Side-chain swaps in a nanobody against the protease Prp

The target was the bacterial ribosomal processing cysteine protease Prp: MIRVNVFKDSDGNCRGIQLKGHAGYDDYGRDIICASVSALALNMANSVEQFTDDGFDGSVEEESGAFEFSFTGNISAESKLLMDSLILGLRNIAETYGEQYIKIRFEEV

The starting nanobody, numbered sequentially rather than by an antibody scheme: QLQLVESGGGLVQAGGSMRLSCAASRNIINYTVGWHRQAPGKQRELVAKIMDATIRYADSVKGRFTISRDNTKNTVYLQMNSLKVEDTAVYYCAASDTETLRTYWGQGTQVTVSS

The predicted pose of the binder on its target:
Amino acid sequence: MIRVNVFKDSDGNCRGIQLKGHAGYDDYGRDIICASVSALALNMANSVEQFTDDGFDGSVEEESGAFEFSFTGNISAESKLLMDSLILGLRNIAETYGEQYIKIRFEEV
Amino acid sequence: QLQLVESGGGLVQAGGSMRLSCAASRNIINYTVGWHRQAPGKQRELVAKIMDATIRYADSVKGRFTISRDNTKNTVYLQMNSLKVEDTAVYYCAASDTETLRTYWGQGTQVTVSS
């Protein structure tokens, strides 16, 4: 199961996200859920980096593939849209395959 | 791992120009590369960054600073014109890996703008 933690600030904006674990849908090289989740997460982080001036801390752990991302300062309207787009994609994956593979939790920070 | 070494910093009078260089230890084509700066008592801030053909500048340096890179030399440049006392800071070269999101930092070079 992939565990998704979304961290919201007091204004309700998504300030950070963590993705940990594996879906276990199929063999390592053919797990379409893990591949889809990784593509969406990296696209969001790289889009924030390339298209905005917003600061963030991000990492992908080499062995586990654990993804972590958090804004370190102001969150532009563009970054808010990119994060909302990631969350939309993750919700669609979770609805398609079920909570045994991916589960999303929201936490206030 | 990727190593970054800045050069070209020093003392300059307000209104003057300075060029910073950042040498990378390997090919940086798949990195977002750029410059950040940190003034005393302030947080590190983005100055300029480049990925492929996309270039972004902080509002405070637009029209005065120009980022460029030479991929054949694995080098990133920052041309700083019309320097102001407010540009005084330690300038850091940074490169962010698009696959791991790891950011590599240089040791920094001091730029001091005197009035």
């Amino acid at each position: 199961m992939i565990r998704v933690n979304v961290f919201k600030d007091s204004d309700g904006n998504c300030r950070g996200i963590q993705l940990k674990g594996h879906a276990g849908y199929d063999d390592y090289g053919r797990d379409i859920i893990c591949a889809s989740v990784s593509a969406l997460a990296l696209n969001m982080a790289n889009s924030v980096e390339q298209f905005t001036d917003d600061g963030f801390d991000g990492s992908v752990e080499e062995e586990s593939g654990a993804f972590e991302f958090s804004f370190t300062g102001n969150i532009s309207a563009e970054s808010k849209l990119l994060m909302d787009s990631l969350i939309l994609g993750l919700r669609n994956i979770a609805e398609t395959y079920g909570e045994q593979y991916i589960k999303i939790r929201f936490e206030e920070v | 791992q990727l190593q970054l070494v800045e050069s070209g910093g020093g003392l300059v009078q307000a209104g003057g120009s300075m060029r910073l260089s950042c040498a990378a230890s390997r090919n940086i084509i798949n990195y977002t590369v750029g410059w950040h700066r940190q003034a005393p008592g302030k947080q590190r801030e983005l100055v300029a960054k480049i990925m492929d053909a996309t270039i972004r500048y902080a509002d405070s340096v637009k029209g005065r600073f120009t980022i460029s890179r030479d991929n054949t030399k694995n080098t990133v440049y920052l041309q700083m014109n019309s320097l102001k006392v407010e540009d005084t800071a330690v300038y850091y070269c940074a490169a962010s890996d698009t696959e791991t999101l790891r950011t590599y930092w240089g040791q920094g070079t001091q730029v001091t703008v005197s009035s």

Every structure and every effect on binding described here was computed, and none was measured.

1. The first mutant, S96R, was predicted to improve binding greatly over the starting design. In the binder's CDR3, serine had only grazed E49, a helix residue of the target. Arginine formed a salt bridge with that glutamate, lay against the target's strand residue F56 and hydrogen-bonded to its backbone. Elsewhere, binder R56 gained a hydrogen bond to the backbone of target T52, and binder T98 stopped packing against target N46. Arginine's length and positive, hydrogen-donating tip probably let it engage helix and strand together. This mutant became the parent, the design on which further swaps were made.

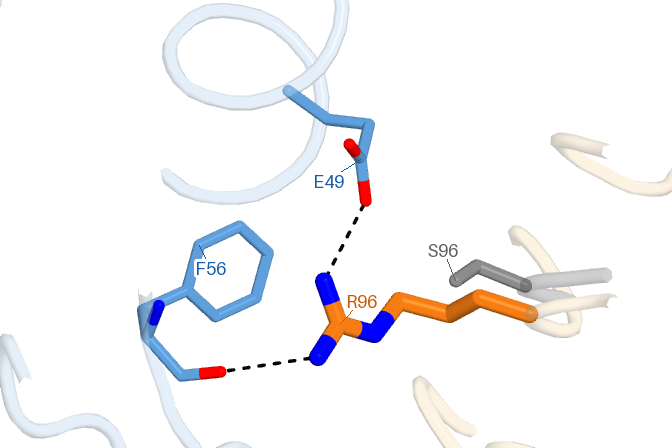
S96R beside target E49 and F56, with the old side chain in gray, the new one in orange and target residues in blue. In every panel, a dashed line is a polar contact in that particular model; the discussion ignores those that don't recur across predictions.

2. With T100L, also in CDR3, the prediction was essentially unchanged. Threonine had made a backbone-to-backbone hydrogen bond with V60 in a target strand. Leucine kept that bond and added packing against target V60 and E62. A main-chain bond can survive a change of side chain, which may explain the tolerance, but the extra packing brought no evident benefit. The parent stayed as it was.

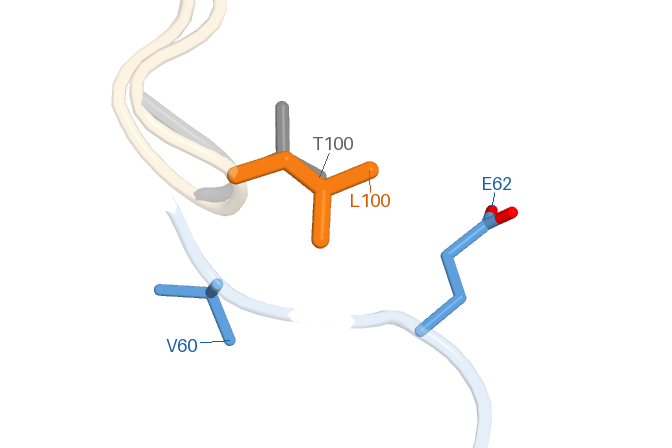
T100L with target residues V60 and E62.

3. T32R/R96K/T98N came out far behind the parent in the prediction. In CDR1, R32 kept threonine's contact with target E49 and added packing and a hydrogen bond to target Q50. In CDR3, N98 retained the backbone hydrogen bond to target N46 and also rested against it. K96, however, merely leaned on E49, without arginine's salt bridge or its hold on target F56, and binder R56 lost its bonds to the target backbone. The loss of R96 is a plausible cause, since lysine has the same charge but less reach and fewer donor groups, although the swaps were not separated. None was kept.

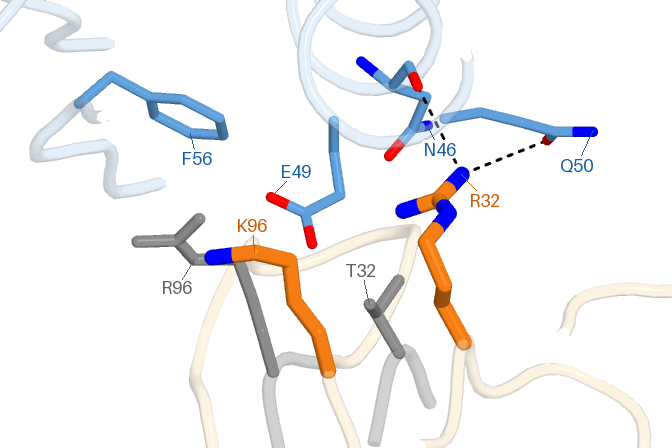
T32R and R96K among target N46, E49, Q50 and F56.

4. The mutant T32V/T54A/T103R was expected to be a stronger binder than the parent. Valine, similar to threonine in shape, preserved the CDR1 contact with target E49. Alanine in CDR2 gave up threonine's hydrogen bond and packing with target Q50. In CDR3, where T103 had made no lasting contact, arginine formed a salt bridge with E49. More positive charge near this glutamate may have helped, but no single swap can take the credit. All three were carried forward in the new parent.

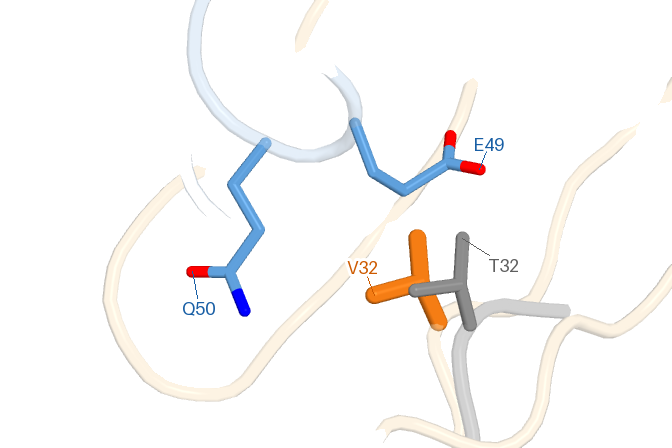
T32V next to target E49 and Q50.

5. R56Q/T100L/L101Y was far less likely to bind, by the model. In the parent, R56 in CDR2 lay against target F51 and T52, hydrogen-bonded to the F51 backbone and formed a salt bridge with target D53. In CDR3, T100 paired with the backbone of target V60, and L101 nestled among target L42, A45, G58 and F67. The mutant could not be placed reliably on the target, so its contacts are unknown. Glutamine removes a charge, and tyrosine may be too large or polar for leucine's hydrophobic patch. T100L, neutral by itself earlier, seems a less likely cause. The parent was retained.

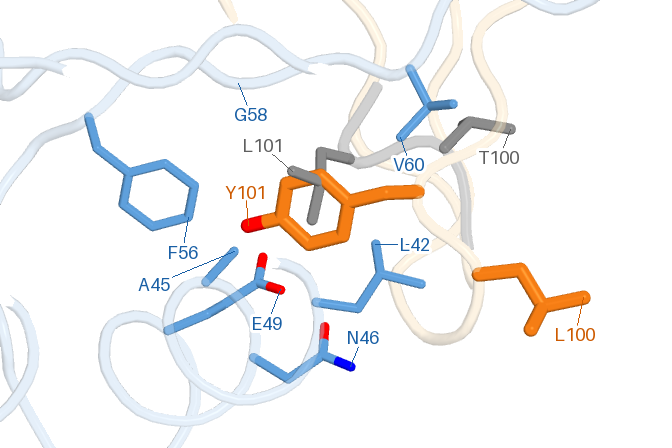
L101Y and T100L with target L42, A45, N46, E49, F56, G58 and V60.

6. The single swap K49Y, in CDR2, was expected to hurt badly. The parent's lysine donated hydrogen bonds to the backbone of target E49 and T52 and formed a salt bridge with the E49 side chain. Tyrosine kept only the bond to the E49 backbone. Binder L46 also lost touch with target D53, and binder R96 lost its bond to the backbone of target F56. A flexible chain ending in a positive charge apparently suits this cluster of oxygen atoms much better than a rigid, neutral ring. Lysine stayed.

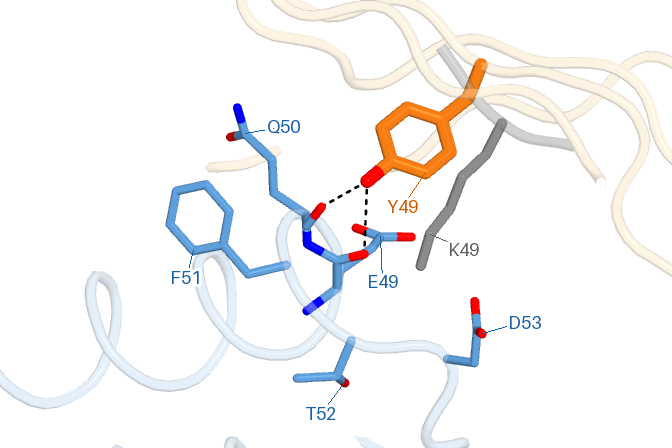
K49Y along the target stretch from E49 to D53.

7. R56V was predicted to impair binding. Arginine had spanned target F51, T52 and D53, where the helix runs into a loop, whereas valine only brushed target Q50 and F51. Binder K49 also lost its salt bridge with target E49. New packing of binder A54 against target Q50, and of binder T98 against target N46, did not make up the difference. Because this swap came alone, it points to the value of the arginine, probably for both its reach and its charge. It was not carried forward.

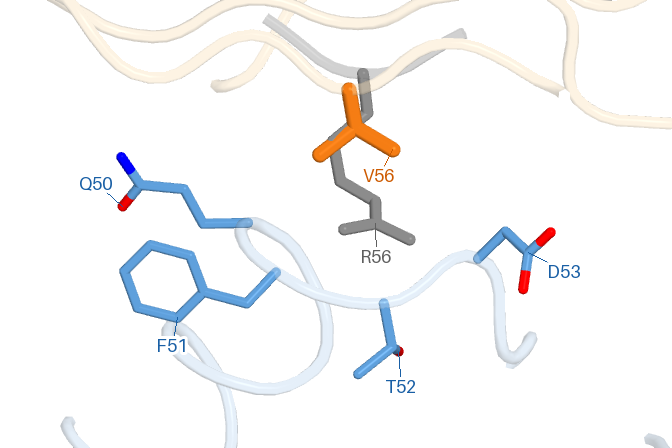
R56V with target Q50, F51, T52 and D53.

8. For T100I/L101H, the model made binding much less likely. It gave no dependable arrangement of the complex, so the fate of binder T100's backbone bond to target V60 could not be read. Nor was it clear what replaced binder L101's packing against target L42, A45, G58 and F67. Polar histidine would plausibly be a poor match for that greasy surface, though a contribution from isoleucine cannot be excluded. Both swaps were dropped.

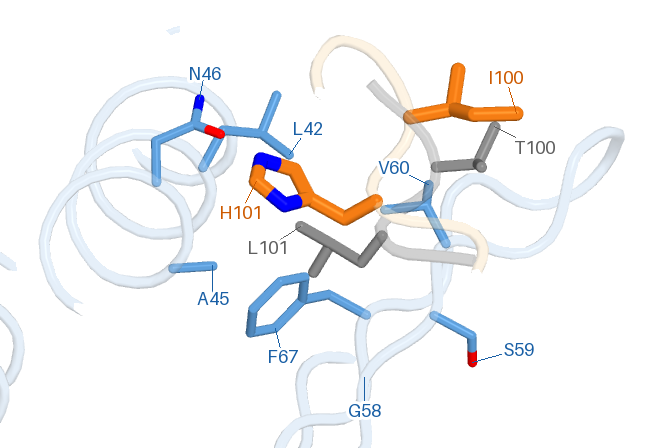
L101H and T100I with target L42, A45, N46, G58, S59, V60 and F67.

9. M51G/R102L came out ahead in the prediction. Methionine in CDR2 had rested on target Q50, which glycine scarcely reached. In CDR3, arginine had only skimmed target G58, and leucine was similarly peripheral, near G58 and S59. Meanwhile, binder A54 settled against target F51. Removing methionine's bulk may have let CDR2 sit closer, but the contacts explain little of the gain and do not show which swap mattered. This mutant became the parent.

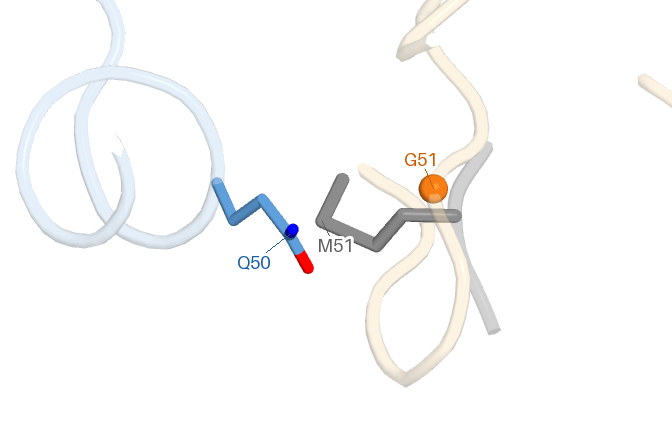
M51G beside target Q50.

10. A weaker binder was expected from V32Y/A54N/T98H. Valine had lain against target E49 and Q50, while tyrosine covered target N46 and E49 and hydrogen-bonded to N46. Asparagine traded alanine's packing against target F51 for a hydrogen bond to the backbone of target Q50. Histidine preserved the backbone bond from binder position 98 to N46. New hydrogen bonds must repay the cost of stripping water from polar groups, and these may have been worth less than the packing they displaced. The blame could not be divided among the swaps, and the parent stood.

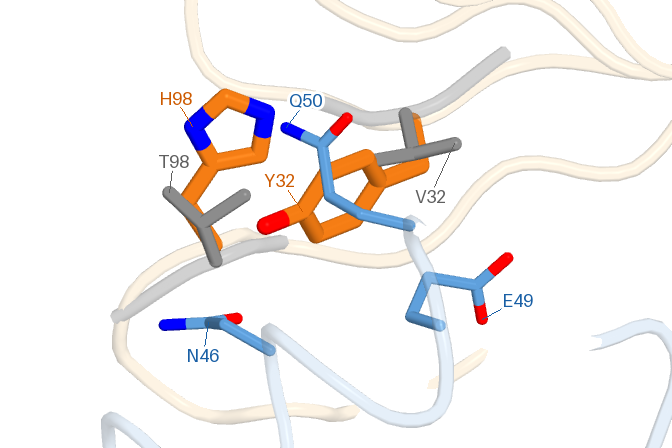
V32Y and T98H near target N46, E49 and Q50.

11. R56H fell behind the parent in the prediction. Histidine still touched target D53 and hydrogen-bonded to it, but the salt bridge was gone, as were the packing against target F51 and T52 and the bond to the F51 backbone. Histidine is shorter than arginine and mostly uncharged at neutral pH. Together with the valine result, this suggested that polarity alone is not enough here and that a long, positive side chain fits best. Arginine remained.

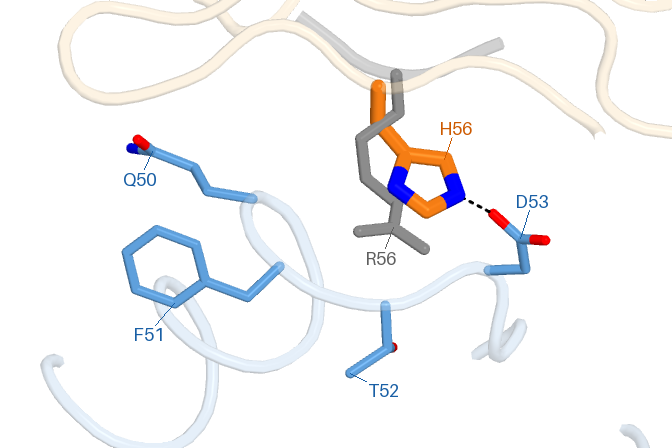
R56H facing target Q50, F51, T52 and D53.

12. The pair A54D/L102K was expected to hurt binding. Aspartate lay against target F51 as alanine had, and lysine lost leucine's glancing contact with target G58 and S59. Such small differences in contact do not account for the result. One possibility is that a carboxylate is unwelcome beside an aromatic ring, on a stretch of target that already carries the acidic E49 and D53, but the lysine may also have contributed. Neither swap was adopted.

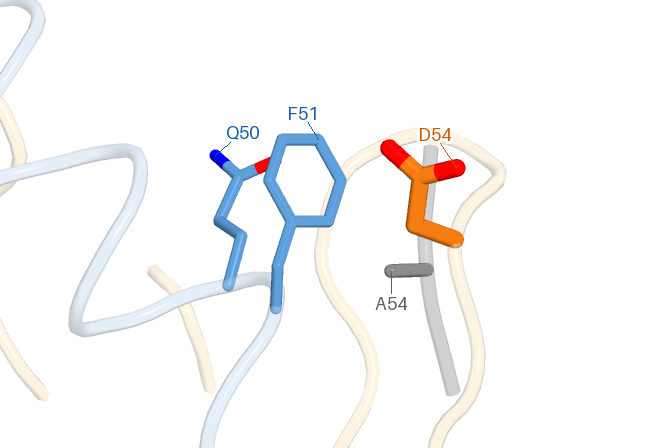
A54D with target Q50 and F51.

13. R103K left the design about as likely to bind as its parent, by the model. Arginine had formed a salt bridge with target E49, whereas lysine found no stable partner on the target. That salt bridge therefore appeared dispensable, which cautions against crediting it for the gain in the fourth mutant. Lysine did preserve the positive charge, so a looser electrostatic attraction may have persisted. The parent kept R103.

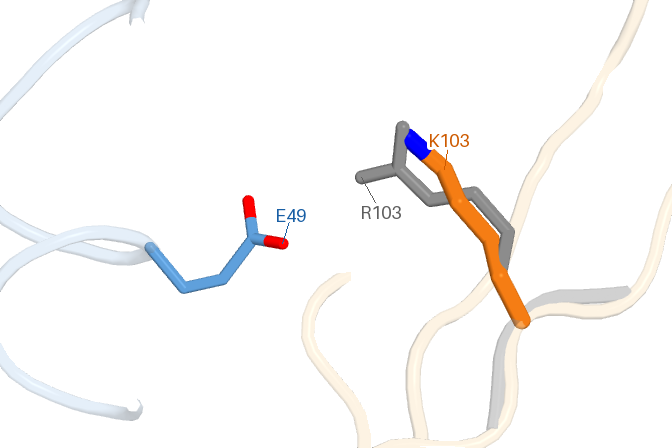
R103K and target E49.

14. G51N/R56Q/L101Y was predicted to impair binding severely. In the parent, binder G51 hardly reached target Q50, binder R56 held target F51 through D53, and binder L101 sat among target L42, A45, G58, V60 and F67. No trustworthy placement emerged for the mutant, leaving no new contacts to compare. It shared R56Q and L101Y with the fifth mutant, which fared similarly. That casts suspicion on the pair without separating their effects or clearing the asparagine. The parent was unchanged.

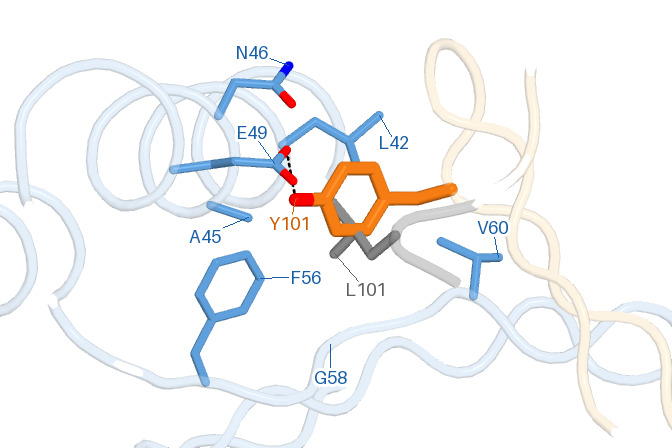
L101Y amid target L42, A45, N46, E49, F56, G58 and V60.

15. The mutant R56G/E99H/L101F was less likely to bind, according to the model. Glycine reduced arginine's network to a faint contact with target D53, while H99 in CDR3, like the glutamate before it, stayed at the fringe near target L42. Phenylalanine kept leucine's contacts with target L42, A45 and G58 but exchanged V60 and F67 for N46 and F56. Binder L102 gained packing against target V60 and E62. Elsewhere, binder L46 and A54 lost their packing, and binder K49 its salt bridge. The hydrophobic patch could apparently house a nonpolar ring, and given the valine and histidine results, losing R56 might alone explain the decline. These swaps were set aside.

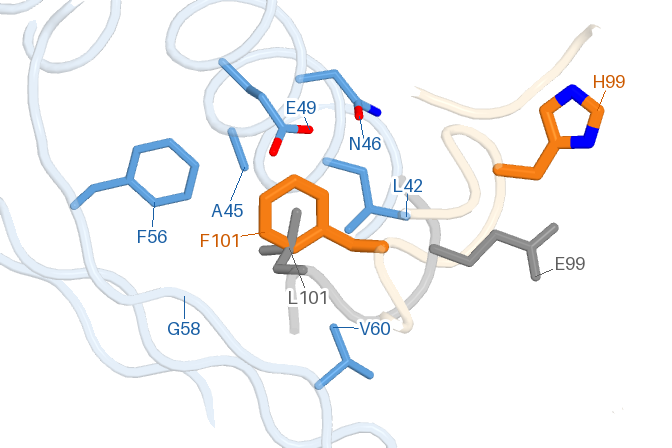
L101F and E99H with target L42, A45, N46, E49, F56, G58 and V60.

16. G51S/L102N came out level with the parent in the prediction. Serine touched target Q50 and hydrogen-bonded to it, where glycine had offered almost nothing. Asparagine gave up leucine's light contact with target G58 and S59. Either both swaps mattered little or their effects cancelled. The parent retained G51 and L102.

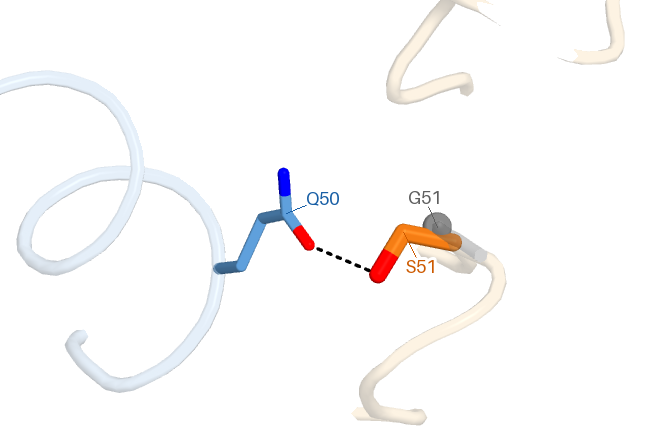
G51S next to target Q50.

17. T100Y/R103H was expected to be a weaker binder. Tyrosine maintained threonine's backbone bond with target V60 and added packing against target V60 and E62, while histidine lost arginine's salt bridge with target E49. The same contact changes had been harmless in T100L and R103K separately, so contacts alone do not explain the outcome. Histidine, unlike lysine, largely gives up the positive charge, and tyrosine is bulkier than leucine. Either difference could have mattered, and the mutant was not kept.

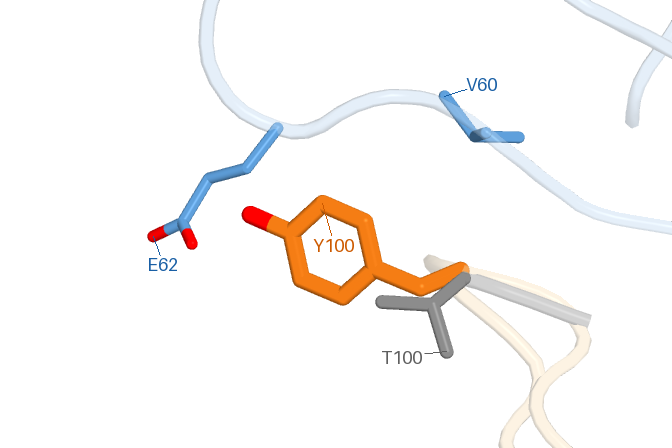
T100Y beside target V60 and E62.

The best design overall was the ninth mutant, which carried T32V/M51G/T54A/S96R/R102L/T103R. It came out far ahead of the start in the prediction, and its interface was modelled with confidence.

Its sequence was: QLQLVESGGGLVQAGGSMRLSCAASRNIINYVVGWHRQAPGKQRELVAKIGDAAIRYADSVKGRFTISRDNTKNTVYLQMNSLKVEDTAVYYCAARDTETLLRYWGQGTQVTVSS

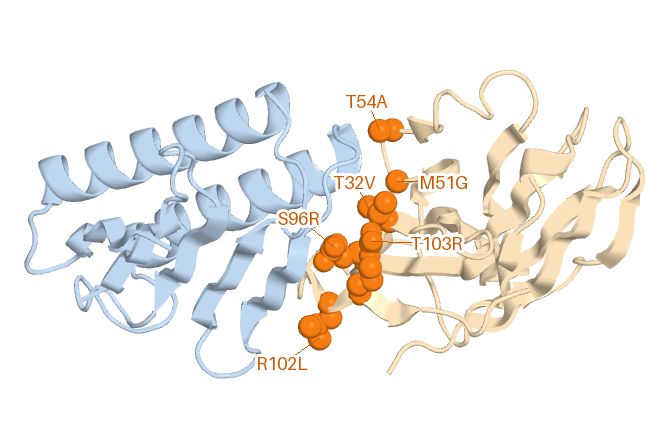
The whole final complex, with the target in pale blue, the binder in pale orange and the side chains that differ from the start as orange spheres.

For this target, the predictions favored long, positive side chains facing the acidic stretch from E49 to D53, especially ones that also bonded to the target's backbone. Single swaps supported binder R96 against target E49 and F56, binder K49 against target E49 and T52, and binder R56 against target F51 through D53. Alongside these, the favored design placed binder L101 on the hydrophobic patch of target L42, A45, V60 and F67, although that position was only ever changed together with others. Binder positions 98 and 100 contributed backbone hydrogen bonds to target N46 and V60, respectively. More tentatively, the predictions favored valine at binder position 32, small uncharged residues at 51 and 54, and a positive charge at 103.

They argued against an aromatic ring in place of binder K49, shorter or uncharged replacements for binder R56 and R96, and probably polar rings at binder position 101. Added contacts with target Q50 or E62 were not, in themselves, a sign of stronger predicted binding.